# Reshaping a nanobody against an antitoxin

The starting design was a 125-residue nanobody that rested on an antitoxin mainly through its CDR2 and CDR3 loops.

The target, possibly a single domain of the antitoxin: MKKIKGIEINPKIMFGKPVIAGTRIPVYLILDLLADGITRKEIIQDYYPSLTEEDVNAALKYGAKVIQNEEIKFVEKPEKSRIASL

The starting nanobody: QVQLVESGGGSVQAGGSLRLSCAASGSTSKIIISGWFRQAPGKEREGVAALLRKPGPAYYANSVKGRFTVSLDNAKNTVYLQMNSLKPEDTALYYCAADLNARQISDSIDEFDYWGQGTQVTVSA

In silico complex, binder last:
């Protein structure tokens, strides 16, 4: 299990999706909300009151680290099935 | 305060379908996560599906993915679990649950704030 500050990955929590530590809120959802123009303040006030500004920052840092360490694959005619990539 | 009432359980042969309903009343606008759990005799209660009410994505246990679908009717304050291609292994007491803060109180996924009484689903071979 990889550990990143403020992030938890536990098979018993939200089916193993990365979440903000101490919560059941998936990290990618916070990133999607920010990308849709929802502000940090709105996320905390209107969506997930249990989050702090540090939690939102942790989600961003997690996304950045994942992208920094990921292999990017480009496919011209992607298959429709969920086949594991090489 | 939130009250949850399940319905729609019953007996069905393998391969059949059932639709469970979870009617919520009270402070339903405060619900952040709606969940479905199940417990078979002699086994621990396990998560089946979770629905984040805002903005609305759903999550499933691997054992039911592709067969079960959770959905919400906001007008009726009712969460549904559509169960298709049912197997004898799906036999269990099914509970709906609601979580108002999405915080972990313990290491268990079943620490939601409010729970229904459960509805029995029995799948015969």
């Amino acid at each position: 299990m990889k550990k990143i500050k403020g992030i938890e990955i536990n098979p018993k929590i939200m089916f193993g999706k990365p979440v903000i530590a101490g919560t059941r809120i998936p990290v990618y959802l916070i990133l999607d909300l920010l990308a849709d123009g929802i502000t940090r303040k709105e996320i905390i006030q209107d969506y997930y009151p249990s989050l702090t500004e540090e939690d939102v920052n942790a989600a961003l840092k997690y996304g950045a680290k994942v992208i920094q360490n990921e292999e990017i694959k480009f496919v011209e005619k992607p298959e429709k099935s969920r086949i594991a990539s090489l | 305060q939130v009250q949850l009432v399940e319905s729609g359980g019953g007996s069905v042969q393998a391969g059949g379908s059932l639709r469970l309903s979870c009617a919520a009343s009270g402070s339903t606008s405060k619900i952040i996560i709606s969940g479905w759990f199940r417990q078979a005799p002699g086994k621990e209660r396990e998560g089946v599906a979770a629905l984040l009410r805002k903005p609305g994505p759903a999550y499933y246990a691997n054992s039911v993915k592709g067969r079960f679908t959770v959905s919400l009717d906001n007008a009726k304050n009712t969460v549904y679990l559509q169960m298709n291609s049912l197997k004898p292994e799906d036999t269990a007491l099914y509970y709906c649950a609601a979580d108002l803060n999405a915080r972990q109180i313990s290491d268990s996924i079943d620490e939601f704030d409010y729970w229904g009484q459960g509805t029995q689903v029995t799948v015969s071979a």

Residues are numbered sequentially along each chain, not by an antibody scheme. CDR2 covered a largely hydrophobic surface running from the target's Met14 and Phe15 across Pro26, Tyr28 and Leu29 to Tyr47 and Tyr48. CDR3 followed the target loop from Gly22 to Ile25, forming backbone hydrogen bonds and a salt bridge between its own Asp99 and the target's Arg24.

All structures and effects described here were computed, and none was confirmed by experiment.

## Round 1: alanine 102 to valine

This CDR3 substitution was predicted to be advantageous. Ala102 had touched the target's Ile25 and shared a backbone hydrogen bond with Arg24. Valine gave up that bond but packed against Thr23, Ile25, Tyr48 and Leu51, probably filling hydrophobic space that a methyl group could not. The variant became the current lead.

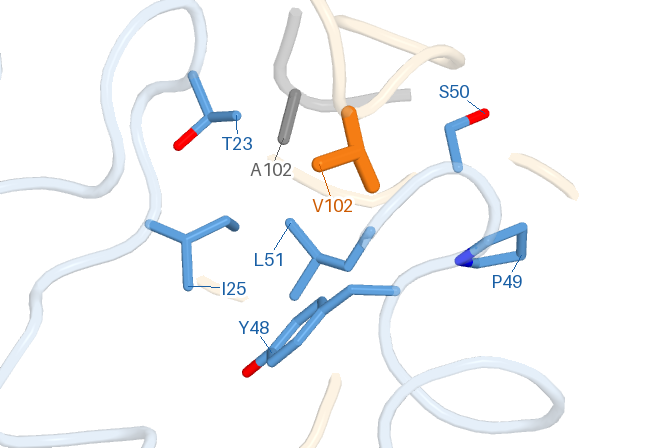
Alanine 102 to valine near the target's Thr23, Ile25, Tyr48 and Leu51, with the old side chain gray, the new one orange and target residues blue. Each close-up shows one of several predicted models, with close polar atoms joined by dashes; the discussion ignores those that don't recur across predictions.

## Round 2: aspartate 107 to tyrosine

Predicted affinity decreased, and the lead was kept. Asp107, in CDR3, had no consistent contact with the target, and the variant could not be placed reliably, so the contacts offer no explanation.

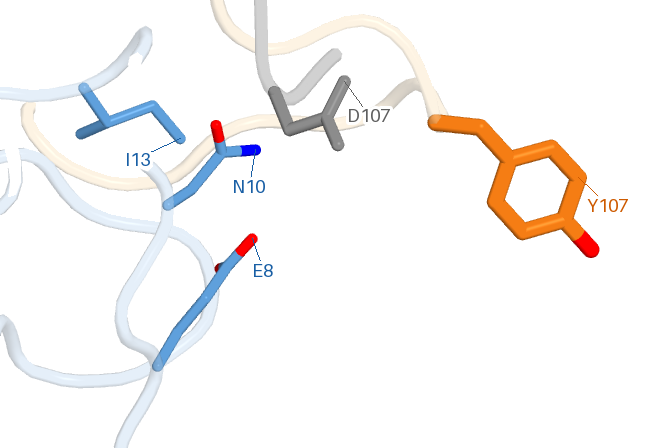
Aspartate 107 to tyrosine, overlaid on the earlier pose near the target's Glu8, Asn10 and Ile13.

## Round 3: aspartate 99 to glutamine and arginine 103 to leucine

Together these were predicted to be severely damaging, and both were dropped. In the lead, the nanobody's Asp99 paired with the target's Arg24, while its Arg103 paired with Asp55 and hydrogen-bonded to the backbone of Ala21 and Ser50. Neutral replacements cannot form salt bridges, which may be why no convincing complex emerged, though the blame could not be divided.

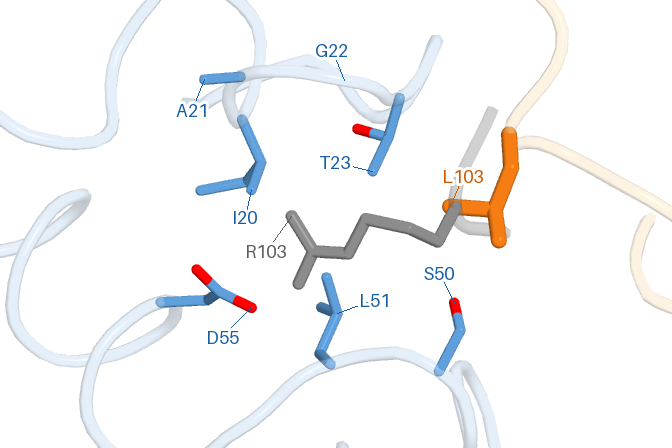
Arginine 103 to leucine beside the target's Ala21, Thr23, Ser50 and Asp55.

## Round 4: leucine 100 to lysine

This substitution lowered predicted affinity and was discarded. Leu100 had no steady partner on the target, and the variant's position was uncertain. A charge here might disturb the shape of CDR3, but that is conjecture.

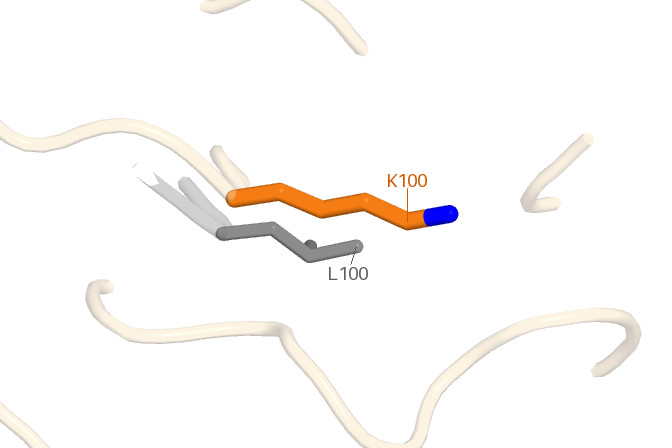
Leucine 100 to lysine, with no target residue close enough to draw.

## Round 5: arginine 103 to serine

Predicted affinity fell sharply, so arginine stayed. No dependable pose was found. Serine is uncharged and far too short to bridge the target's Asp55 and the backbone of Ala21 and Ser50. Losing Arg103 was thus costly by itself, and could have accounted for round 3.

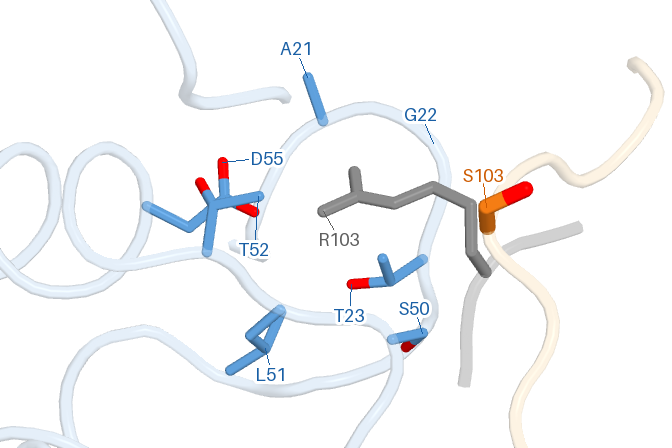
Arginine 103 to serine near the target's Ala21, Thr23, Ser50 and Asp55.

## Round 6: proline 55 to glycine

The change was predicted to be highly damaging and was not kept. Pro55 in CDR2 had rested against the target's Leu29 and Tyr47, whereas the variant had no well-defined placement. Glycine removes both the ring's hydrophobic surface and its restraint on the backbone, and either could matter.

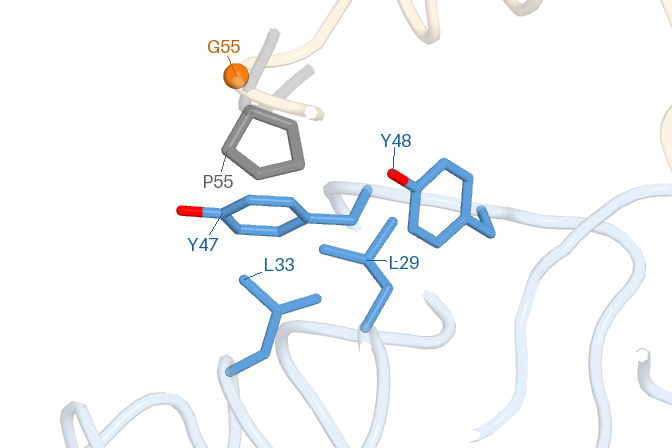
Proline 55 to glycine beside the target's Leu29, Leu33, Tyr47 and Tyr48.

## Round 7: alanine 50 to leucine

Predicted affinity increased, making this variant the current lead. Ala50 in CDR2 had reached only the target's Met14, while leucine also met Phe15. A larger aliphatic side chain likely buried more of this greasy patch.

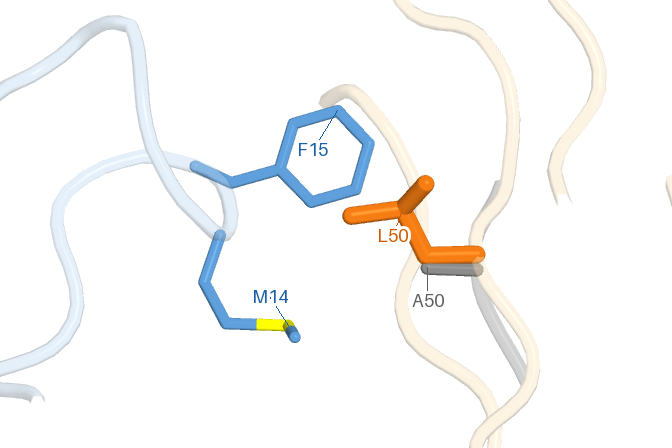
Alanine 50 to leucine against the target's Met14 and Phe15.

## Round 8: phenylalanine 112 to tyrosine

This was predicted to be damaging, and phenylalanine remained. The CDR3 ring had packed against the target's Arg24, but tyrosine only grazed it. The added hydroxyl may have shifted the ring away.

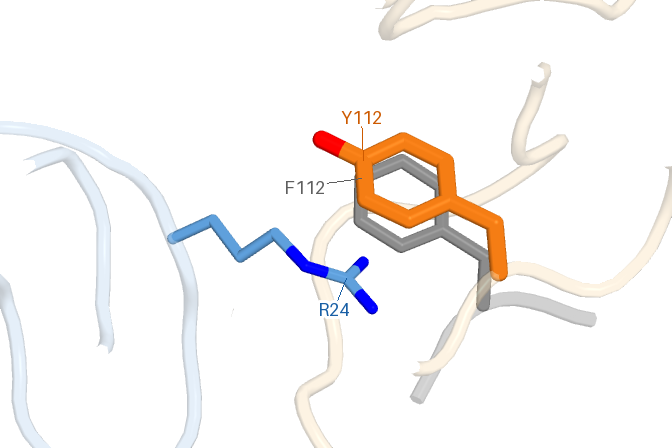
Phenylalanine 112 to tyrosine next to the target's Arg24.

## Round 9: tyrosine 59 to valine

Predicted affinity dropped, leaving the lead unchanged. Tyr59 in CDR2 had spanned the target's Met14, Phe15, Lys17, Pro26 and Tyr28, hydrogen-bonding to the last. Valine held on to Met14, Phe15 and Lys17 but appeared too short for the far side of the patch.

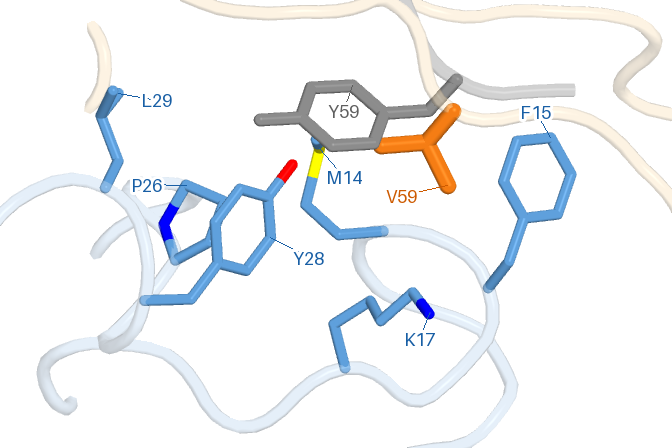
Tyrosine 59 to valine among the target's Met14, Phe15, Lys17, Pro26 and Tyr28.

## Round 10: lysine 54 to isoleucine and glutamine 104 to leucine

The pair was predicted to be damaging and was set aside. In CDR2, Ile54 still touched the target's Tyr47 but lost the hydrogen bonds that Lys54 had made to Asp46 and Tyr48. In CDR3, Leu104 kept the backbone bond to Gly22 and added packing from Ile13 to Arg24's side of the loop, including Gly22 and Thr23. The lost bonds may have outweighed this gain, but neither substitution was tested alone.

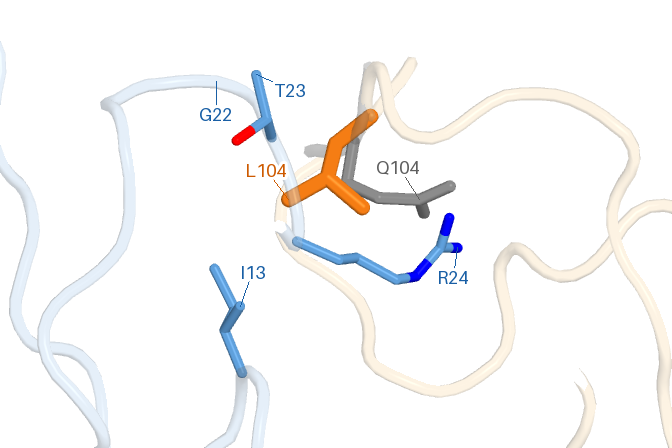
Glutamine 104 to leucine near the target's Ile13, Gly22, Thr23 and Arg24.

## Round 11: isoleucine 33 to leucine and proline 57 to lysine

Predicted affinity rose, and both substitutions entered the current lead. Leu33 in CDR1 preserved the contact with the target's Arg24 and added Met14. Lys57 in CDR2 merely brushed Tyr28 and Leu29, where proline had packed on Leu29, and the nanobody's Lys54 lost its bond to Asp46. The new Met14 contact is a plausible source of the gain, though the two effects could not be separated.

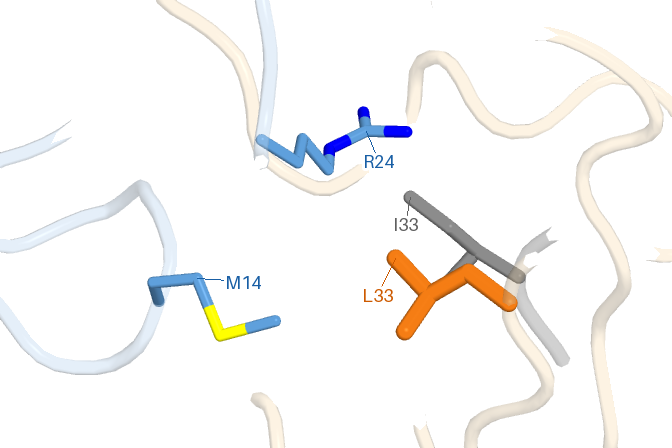
Isoleucine 33 to leucine beside the target's Met14 and Arg24.

## Round 12: leucine 50 to isoleucine

This swap was predicted to be tolerated, with essentially no change, so leucine was retained. Both isomers packed against the target's Met14 and Phe15, suggesting that hydrophobic bulk mattered more than branching.

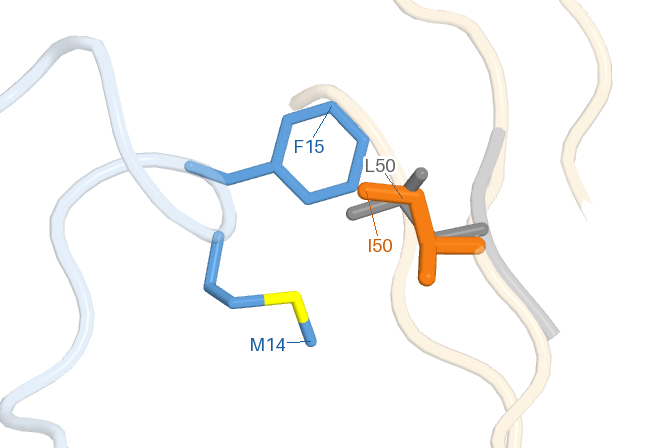
Leucine 50 to isoleucine against the target's Met14 and Phe15.

## Round 13: tyrosine 59 to leucine

The substitution was predicted to be damaging and went no further. Although longer than valine, leucine likewise missed the target's Pro26 and Tyr28 and had no hydroxyl for the hydrogen bond. Aliphatic bulk apparently could not replace tyrosine's reach and polar tip.

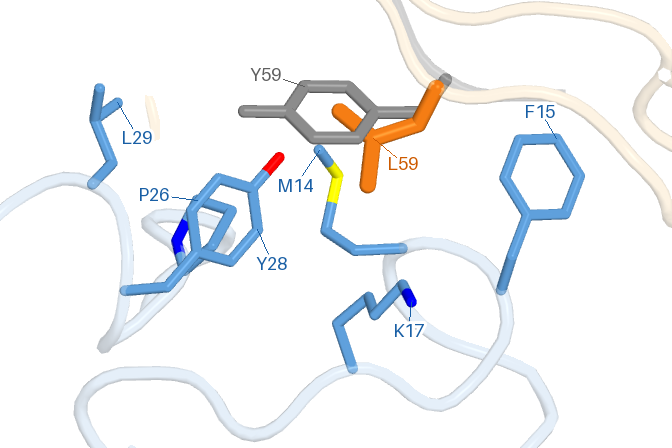
Tyrosine 59 to leucine among the target's Met14, Phe15, Lys17, Pro26 and Tyr28.

## Round 14: proline 55 to isoleucine and arginine 103 to valine

Predicted affinity decreased steeply, and the lead stood. No credible arrangement emerged for the variant. In the lead, Pro55 packed on the target's Leu29, while Arg103 now only skimmed Gly22, Thr23 and Ser50, so the contacts explain little of so large a loss. Both positions had been sensitive alone, and either could be responsible.

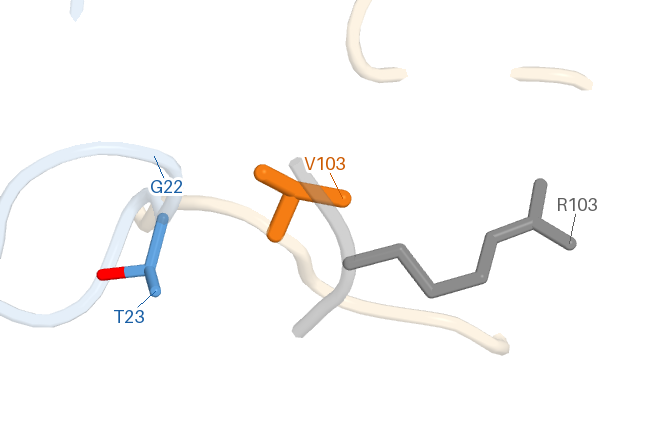
Arginine 103 to valine, overlaid on the earlier pose near the target's Gly22 and Thr23.

## Round 15: lysine 54 to arginine and tyrosine 59 to leucine

This combination was predicted to be damaging and was not adopted. Arg54 kept lysine's contacts with the target's Tyr47 and Tyr48, and added packing and a hydrogen bond at Asp46. Leu59 again lost Pro26 and Tyr28. Since that substitution had been costly alone, it probably drove the result, and arginine did not make up for it.

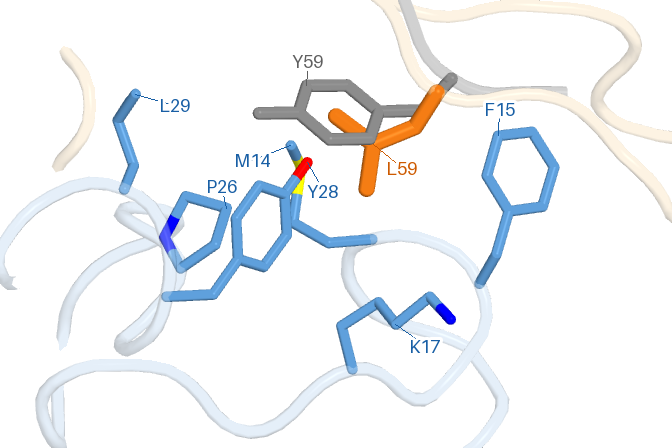
Tyrosine 59 to leucine, in the double variant, near the target's Met14, Phe15, Pro26 and Tyr28.

## Round 16: glutamine 104 to tyrosine

The substitution was predicted to be advantageous and joined the current lead. By now, Gln104 engaged only the target's Gly22. Tyrosine kept that backbone bond, packed against Ile13, Gly22, Thr23 and Arg24, and hydrogen-bonded to Glu8. Leucine had packed similarly in round 10, so tyrosine's appeal may lie in combining that coverage with a polar contact.

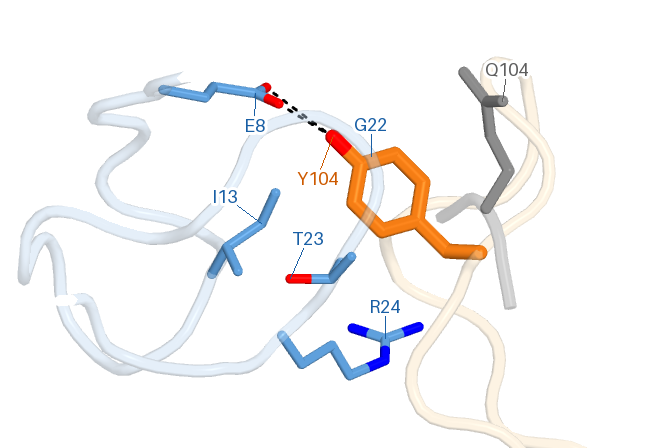
Glutamine 104 to tyrosine among the target's Glu8, Ile13, Gly22, Thr23 and Arg24.

## The resulting design

The best design overall came from round 16: QVQLVESGGGSVQAGGSLRLSCAASGSTSKIILSGWFRQAPGKEREGVALLLRKPGKAYYANSVKGRFTVSLDNAKNTVYLQMNSLKPEDTALYYCAADLNVRYISDSIDEFDYWGQGTQVTVSA

It carried Leu33, Leu50, Lys57, Val102 and Tyr104 as its substitutions. Its predicted affinity was far above that of the starting design, although the modelled interface was only moderately certain.

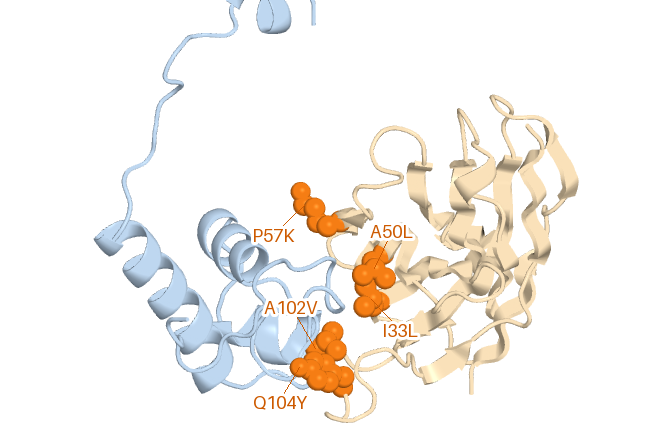
The final complex, with the target pale blue, the nanobody pale orange and the substituted side chains as orange spheres.

## What this target wants from a binder

The predictions favor fuller hydrophobic packing: leucine or isoleucine at nanobody position 50 against the target's Met14 and Phe15, and valine at 102 against Ile25. Leu33 may help too, but was only tested alongside Lys57. They also favor tyrosine at 59 and 104, where a ring can cover the surface while a hydroxyl reaches the target's Tyr28 or Glu8.

Among the original nanobody residues, the models support keeping Arg103 near the target's Asp55 and Ser50, Pro55 on Leu29, and Phe112 on Arg24. The salt bridge from Asp99 to Arg24 and the polar side chain at 54 also look worth preserving, though neither was tested in isolation.

The changes to avoid, by these predictions, are removing the arginine at 103 or the proline at 55, placing an aliphatic residue at 59, and adding a hydroxyl at 112. Even CDR3 positions without steady target contacts, such as 100 and 107, should not be assumed free to change.